# Shaping a nanobody against a PepSY domain-containing protein

Our starting design was a 117-residue nanobody directed at a PepSY domain-containing protein from Mesorhizobium sp. YM1C-6-2. Nothing here was measured experimentally: all structures and binding effects were computational predictions.

Target sequence: MTANPAPAQNFCAARAEMVKSLADKFKENPTAVGQIDGSAVIEVFVSEKGSWTILATDTNGQSCVVSAGEGFEFNVAALGEGA

Starting nanobody: QVQLVESGGGLVQPGGSLRLSCAASRSISDSLGVGWYRQAPGKERESVASHVSAATPRYADSVKGRFTISRDNAKNTVYLQMNSLKPEDTAVYYCTTLYIDEGRRSWGQGTQVTVSS

Predicted complex (target, then binder):
């Protein structure tokens, strides 16, 4: 828990470039955002096929991949009608 | 899971050059990104170079201007051209890739680079 995270293992790019790569190659588009504090945000990108990627973006506009995978599903009740 | 095999390491004198190769068993054009990391004895693994698809390649400050990451999609191979090598570049060099559908990064076994006068 206090171990230095392995940021050396993360792929990072300017947010605009990362978003373009996710959209173009994986058809993943931004779906949710959360703020860590005043210094960074977490963004979830999801495709219609259920692939997903979580980015962390710092105040300098650098986005790094936190995690990715397949099988993403929304809770249907939480999405509501016409979302 | 993709298999990655690094090669091209060896012993070289300071100021010399080496080109590392990383052969992938899966199309690297389908990956989100490719990268090179290194680990020197007694130190943590550190990023050396990385290239997210449509982005500009990124480099560690210690190698900027001397190392170049590239790829050949037809050969499913990632390269690291290392010029003006210094003793502090001595390390095991690892190739890594990320495919979204695999959920985790893949790593190769590493190739040793030793820069010694």
């Amino acid at each position: 828990m206090t171990a230095n995270p392995a940021p050396a293992q993360n792929f990072c790019a300017a947010r605009a470039e990362m978003v373009k790569s996710l959209a173009d190659k994986f058809k993943e588009n931004p779906t949710a955002v959360g703020q860590i504090d005043g210094s960074a945000v977490i963004e979830v990108f999801v495709s219609e096929k259920g692939s997903w990627t979580i980015l962390a973006t710092d105040t300098n506009g650098q986005s790094c991949v936190v995690s990715a995978g397949e099988g993403f599903e929304f809770n249907v009740a939480a999405l509501g009608e016409g979302a | 899971q993709v298999q990655l095999v690094e090669s091209g390491g060896g012993l070289v004198q300071p100021g010399g050059s080496l080109r590392l190769s990383c052969a992938a068993s899966r199309s690297i054009s389908d990956s989100l990104g490719v990268g090179w990391y290194r680990q020197a004895p007694g130190k943590e693994r550190e990023s050396v170079a990385s290239h997210v698809s449509a982005a500009t390649p990124r480099y560690a400050d210690s190698v900027k201007g001397r190392f170049t990451i590239s790829r050949d999609n037809a050969k499913n191979t990632v390269y690291l051209q290392m010029n003006s090598l210094k003793p502090e570049d001595t390390a095991v060099y690892y190739c890594t890739t990320l495919y979204i559908d695999e959920g985790r990064r893949s790593w190769g076994q590493g190739t040793q680079v030793t820069v010694s006068s």

Numbering runs sequentially along each chain, without an antibody numbering scheme. The nanobody engaged a helix and neighboring strands of the target with all three CDRs. From CDR1, L32 lay against target M18, L22 and F26 on the helix. CDR2 bridged helix and strand, with V52 touching target F11, A13 and M18. From CDR3, L98 met target F11 and V65, and I100 met target F26 and A68. Framework residues reached the target loop at A8 and Q9.

Each mutant was built on the best design so far, which we will call the template, and compared with it.

## 1. A54L

We began in CDR2, where A54 made a backbone hydrogen bond to target S21. Leucine here was predicted to stabilize the complex greatly, and this mutant became the template.

L54 rested against target S21 in place of that bond, while nanobody S53 gained a hydrogen bond to target K25 and T96 reached target F11. The larger side chain probably covered helix surface that alanine had left open, outweighing a new approach of like charges between nanobody R71 and target K25.

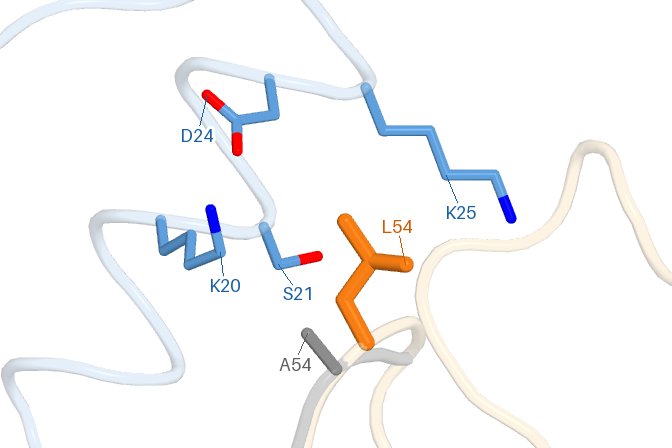
A54L is shown with target K20, S21, D24 and K25, with the old side chain in gray, the new one in orange and target residues in blue. Dashes in these pictures mark polar contacts in a single prediction; the text follows the consensus of the predictions, so the two can differ.

## 2. R58P

Further along CDR2, R58 touched target A13 and hydrogen-bonded to target Q62. Proline was predicted to destabilize the complex severely, so the template stayed.

The mutant could not be placed reliably on the target. Proline lacks arginine's reach and hydrogen-bond donors, and it also constrains the backbone; either could have been responsible.

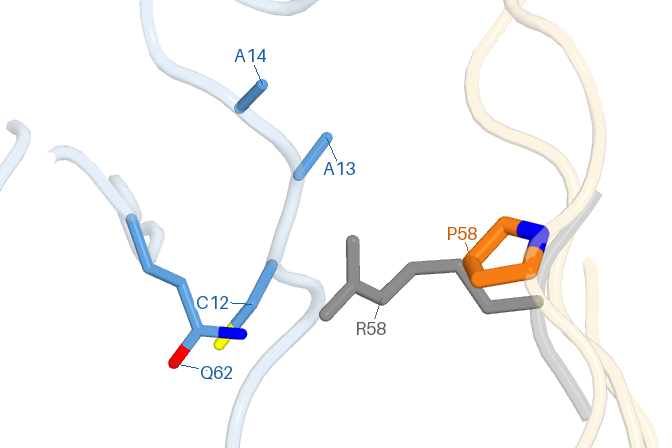
R58P is shown with target C12, A13, A14 and Q62.

## 3. G103K

In CDR3, G103 only grazed target S67 and A68. The prediction for lysine was a strongly destabilized complex, and it was set aside.

K103 found no lasting partner. The recently gained S53 and T96 contacts disappeared, and nanobody D101 came near the similarly charged target E70. Perhaps the loop needed glycine's flexibility to sit properly.

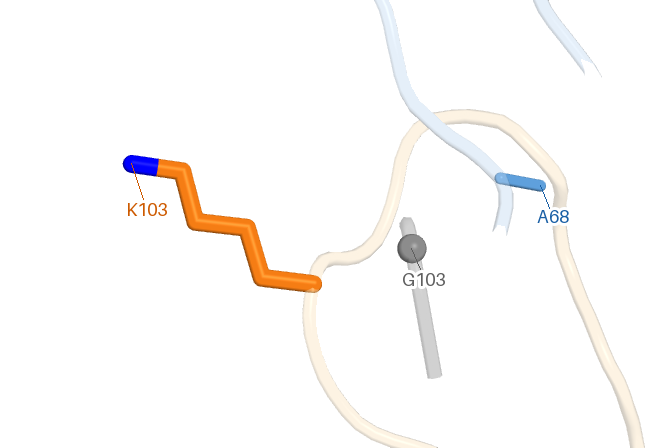
G103K is shown with target A68.

## 4. A55T

Back in CDR2, A55 leaned on target E17. Threonine left the predicted stability essentially unchanged, and we kept alanine.

T55 touched target A13 as well as E17, but nanobody V52 lost its own contact with A13, and a few other contacts shifted. This looked like an even trade.

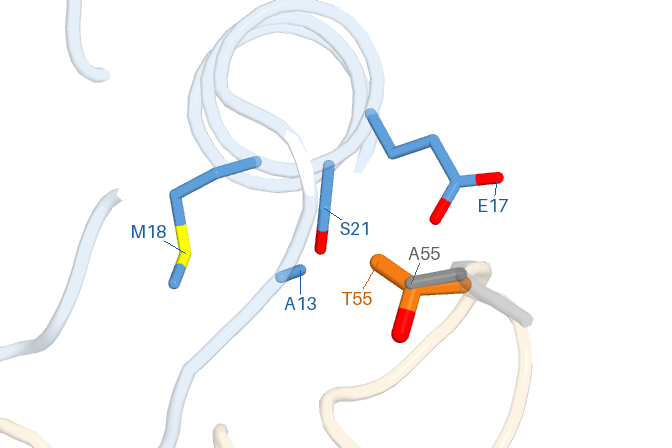
A55T is shown with target A13, E17, M18 and S21.

## 5. S31A

S31 of CDR1 sat at the fringe, just brushing target K25 and F26. Removing its hydroxyl was predicted to stabilize the complex, and S31A joined A54L in the template.

Alanine stayed just as peripheral, and two packing contacts elsewhere were lost, so the contacts did not explain the gain.

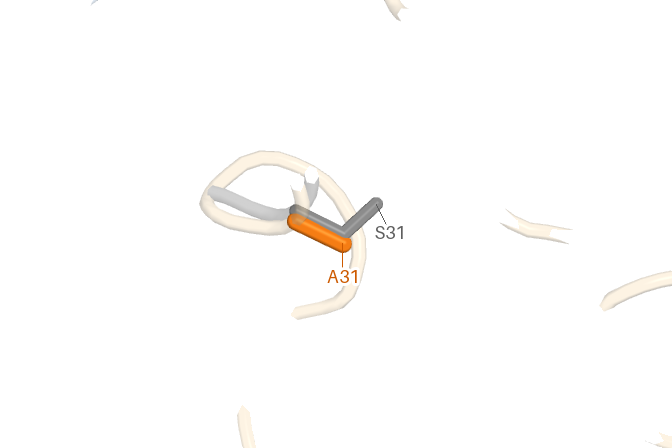
S31A is shown, with no target residue close enough to be drawn.

## 6. A31L/L32P/L98F

Here three positions changed together. A31 skimmed target K25 and F26, L32 lay against target L22 and F26, and L98 in CDR3 met target F11 and V65. The combination was predicted to destabilize the complex heavily and was discarded.

No dependable binding arrangement emerged. Proline is a plausible suspect, since it replaced a leucine on the helix's hydrophobic patch and restricted the loop, but this mutant could not separate the three effects.

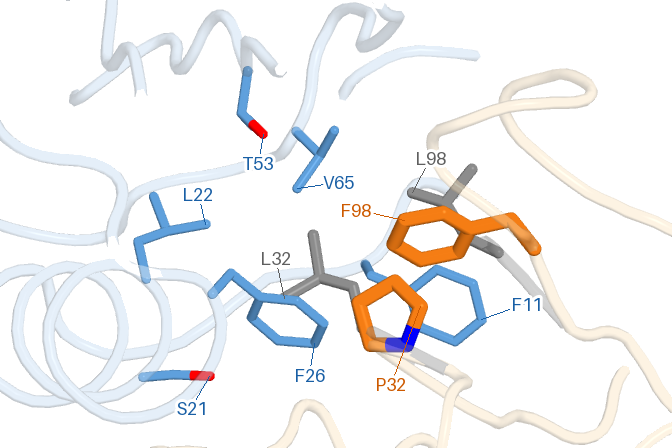
L32P and L98F are shown with target F11, S21, L22, F26, T53 and V65, with the mutant laid onto the template's pose.

## 7. A55G

We returned to A55, whose methyl group touched target E17. With glycine, the complex was predicted to be destabilized, and the template stood.

G55 hardly reached target E17 or S21, and the backbone hydrogen bond to target S21 moved from nanobody S53 to L54. Since threonine had been tolerated, the position probably needed at least a small side chain, for packing or to steady the loop.

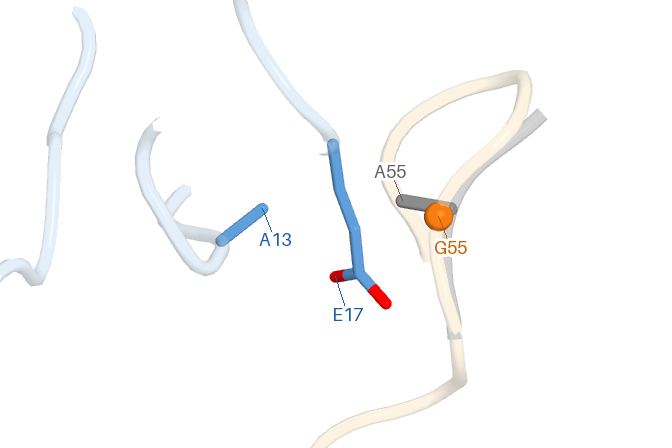
A55G is shown with target A13 and E17.

## 8. T56A/R58E/R105E

This mutant altered three polar residues. T56 hydrogen-bonded to target E17 through both backbone and side chain. R58 bonded to target Q62 and the C12 backbone, while lying against those two and A13. In CDR3, R105 bonded to target N10 and the Q9 backbone and touched F11. Together, the substitutions were predicted to destabilize the complex and were not kept.

A56 retained only the backbone bond. The glutamates still bonded to target Q62 and N10, but the bonds to the target backbone at C12 and Q9 were gone. That made chemical sense, because a charged glutamate cannot donate to a backbone carbonyl, although no single loss could be blamed.

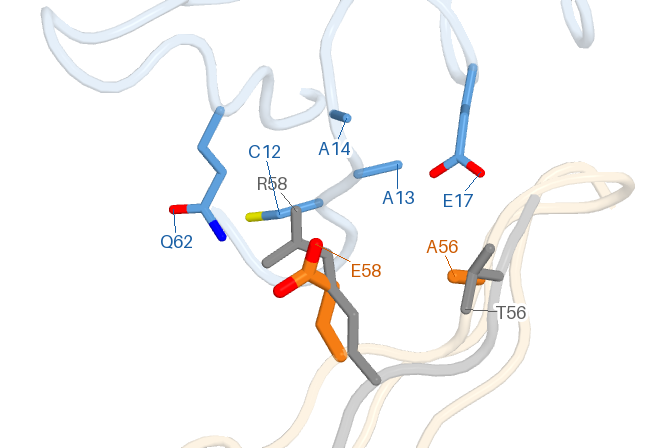
R58E and T56A are shown with target C12, A13, A14, E17 and Q62.

## 9. S53T

S53 of CDR2 hydrogen-bonded to target S21 through its backbone and also bonded to target K25. Threonine was predicted neither to stabilize nor to destabilize the complex appreciably, so serine remained.

T53 kept the backbone bond but lost the one to target K25, suggesting that the latter contributed little. Exposed hydrogen bonds often do, because water can replace them.

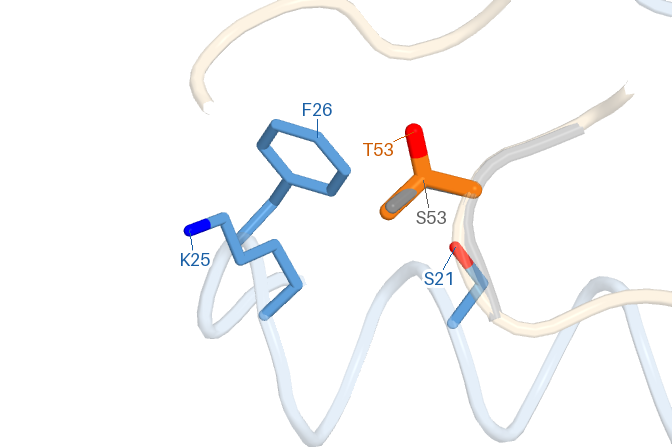
S53T is shown with target S21, K25 and F26.

## 10. I100P

I100 in CDR3 nestled against target F26 and A68, and its backbone hydrogen-bonded to that of target G69. A large destabilization was predicted for proline, which was dropped.

P100 preserved the backbone bond and the contact with target F26 but no longer reached A68. The compact ring probably filled the space between helix and strand less well, and may also have strained the loop.

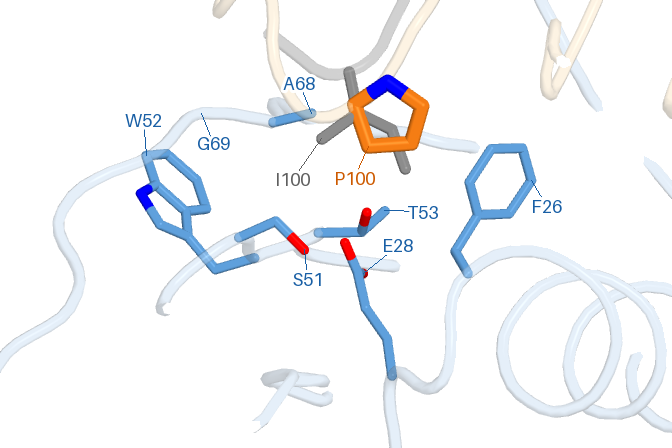
I100P is shown with target F26, E28, S51, W52, T53, A68 and G69.

## 11. S53I

Next, S53, with its bonds to target S21 and K25, became isoleucine. Predicted stability hardly moved, and neither did the template.

I53 held the backbone bond to target S21 and lay against target K25 and F26. Nonpolar contact apparently served about as well as serine's hydroxyl.

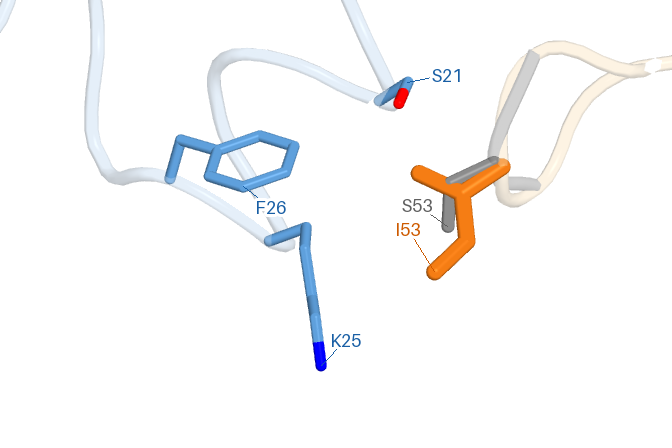
S53I is shown with target S21, K25 and F26.

## 12. S53Y

The same serine, bonded to target S21 and K25, was then replaced by tyrosine. This was predicted to destabilize the complex sharply, and serine stayed.

Yet Y53 kept the backbone bond, touched target S21 and K25, and added a hydrogen bond to target D24. Those contacts did not account for the outcome. The bulky ring may have shifted the nanobody, since L54 gained contacts with target K20 and D24, and nanobody D101 again approached target E70. More contacts did not guarantee a better prediction.

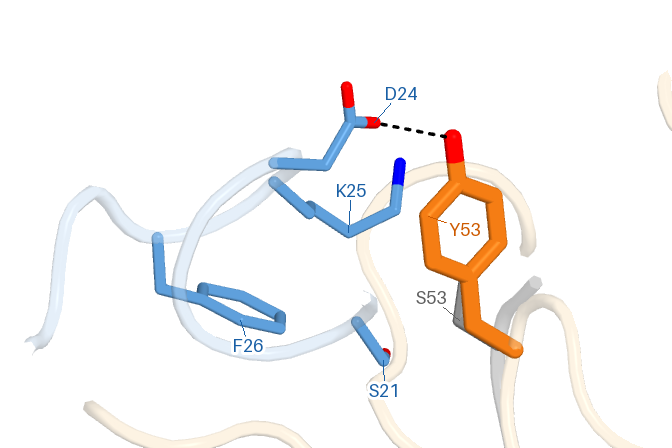
S53Y is shown with target S21, D24, K25 and F26.

## 13. V52A

V52 of CDR2 sat among target F11, A13 and M18. Trimming it to alanine was predicted to destabilize the complex greatly, so valine was retained.

A52 reached only target M18. Losing two methyl groups probably left a gap in the hydrophobic center of the interface.

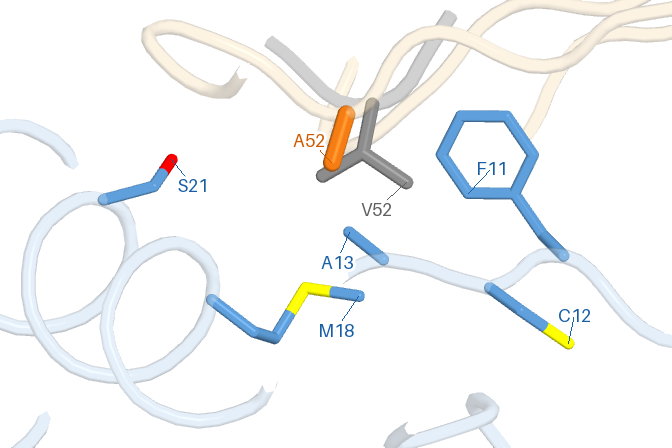
V52A is shown with target F11, C12, A13, M18 and S21.

## 14. S50Y

Nearby in CDR2, S50 touched target F11. Tyrosine came out about level with the template in predicted stability and was not adopted.

Y50 lay against target F11 and C12 and hydrogen-bonded to the C12 backbone, while nanobody S47 gained a bond to target Q9. There seemed to be room for a ring, though the cost of burying polar groups may have canceled the benefit.

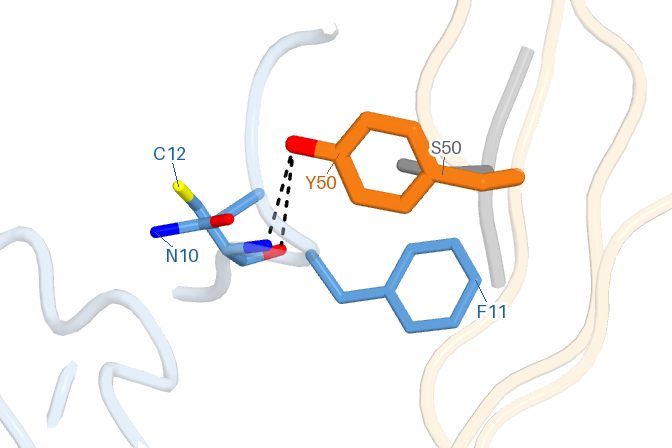
S50Y is shown with target N10, F11 and C12.

## 15. D30Y/T56S/I100V

These substitutions spanned all three CDRs. D30 was at the margin of target F26, T56 bonded twice to target E17, and I100 met target F26, A68 and the G69 backbone. The prediction was a severely destabilized complex, and the template was unchanged.

Y30 remained marginal, S56 lost the side-chain bond to target E17, and V100 lost target A68. Nanobody D101 also neared target E70. The loss of A68 echoed I100P, hinting that isoleucine's reach mattered, but the substitutions were not tested separately.

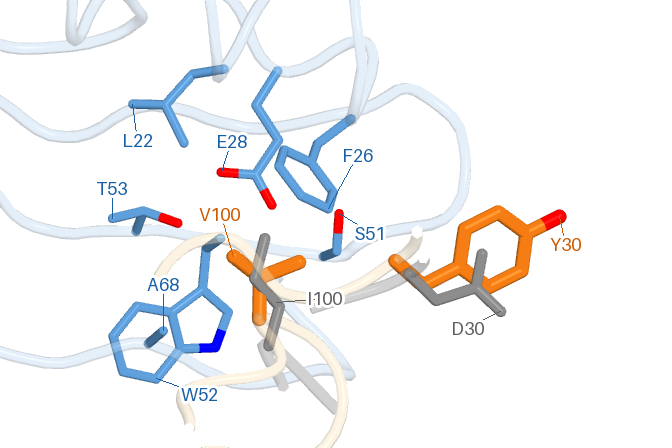
I100V and D30Y are shown with target L22, F26, E28, S51, W52, T53 and A68.

## 16. G33A/L98F/R105M

All three positions bordered target F11. G33 in CDR1 scarcely reached it, L98 touched it and target V65, and R105 touched it while bonding to target N10 and the Q9 backbone. This mutant was predicted to stabilize the complex and became the template.

A33 now rested on target F11, as did nanobody T96, although V52 no longer did. F98 extended its contacts to target A68, and M105 lay against target Q9 and F11. Better nonpolar enclosure of F11 probably outweighed the lost hydrogen bonds of R105 and framework Y37, but the credit belonged to the set. L98F was evidently tolerable in this company, unlike in mutant 6.

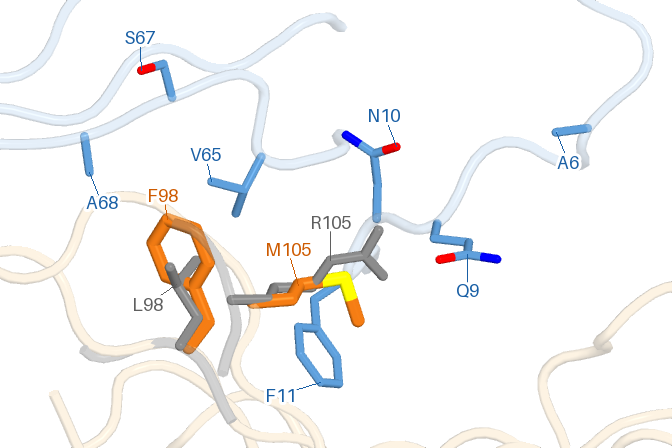
R105M and L98F are shown with target A6, Q9, N10, F11, V65, S67 and A68.

## The best design and what the target wants

The best design overall carried S31A/G33A/A54L/L98F/R105M. It was predicted to form a far more stable complex than the starting nanobody, with a confidently modelled interface.

Final nanobody: QVQLVESGGGLVQPGGSLRLSCAASRSISDALAVGWYRQAPGKERESVASHVSLATPRYADSVKGRFTISRDNAKNTVYLQMNSLKPEDTAVYYCTTFYIDEGRMSWGQGTQVTVSS

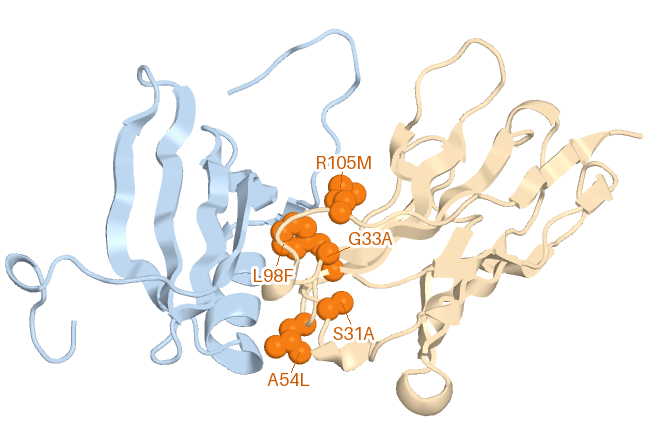
The whole final complex is shown with the target in pale blue, the nanobody in pale orange and the side chains that differ from the start as orange spheres.

The predictions favored well-fitted nonpolar side chains. On the nanobody, that meant leucine at 54 against the target helix, valine at 52 over target A13 and M18, and isoleucine at 100 spanning target F26 and A68, with L32 retained on target L22 and F26. Around target F11, they favored A33, F98 and M105 as a group. Alanine was preferred to serine at nanobody position 31.

Among polar residues, they supported keeping T56 for target E17 and R58 for target Q62 and the C12 backbone, though the evidence for T56 came only from combined substitutions. Nanobody position 53 accepted serine, threonine or isoleucine, position 55 alanine or threonine, and position 50 serine or tyrosine.

The predictions argued against proline at the contact positions tested, shrinking V52 or A55, tyrosine at 53 and lysine in place of G103. They also suggested caution with changes that bring nanobody D101 toward target E70, a like-charge approach seen in several strongly destabilized mutants.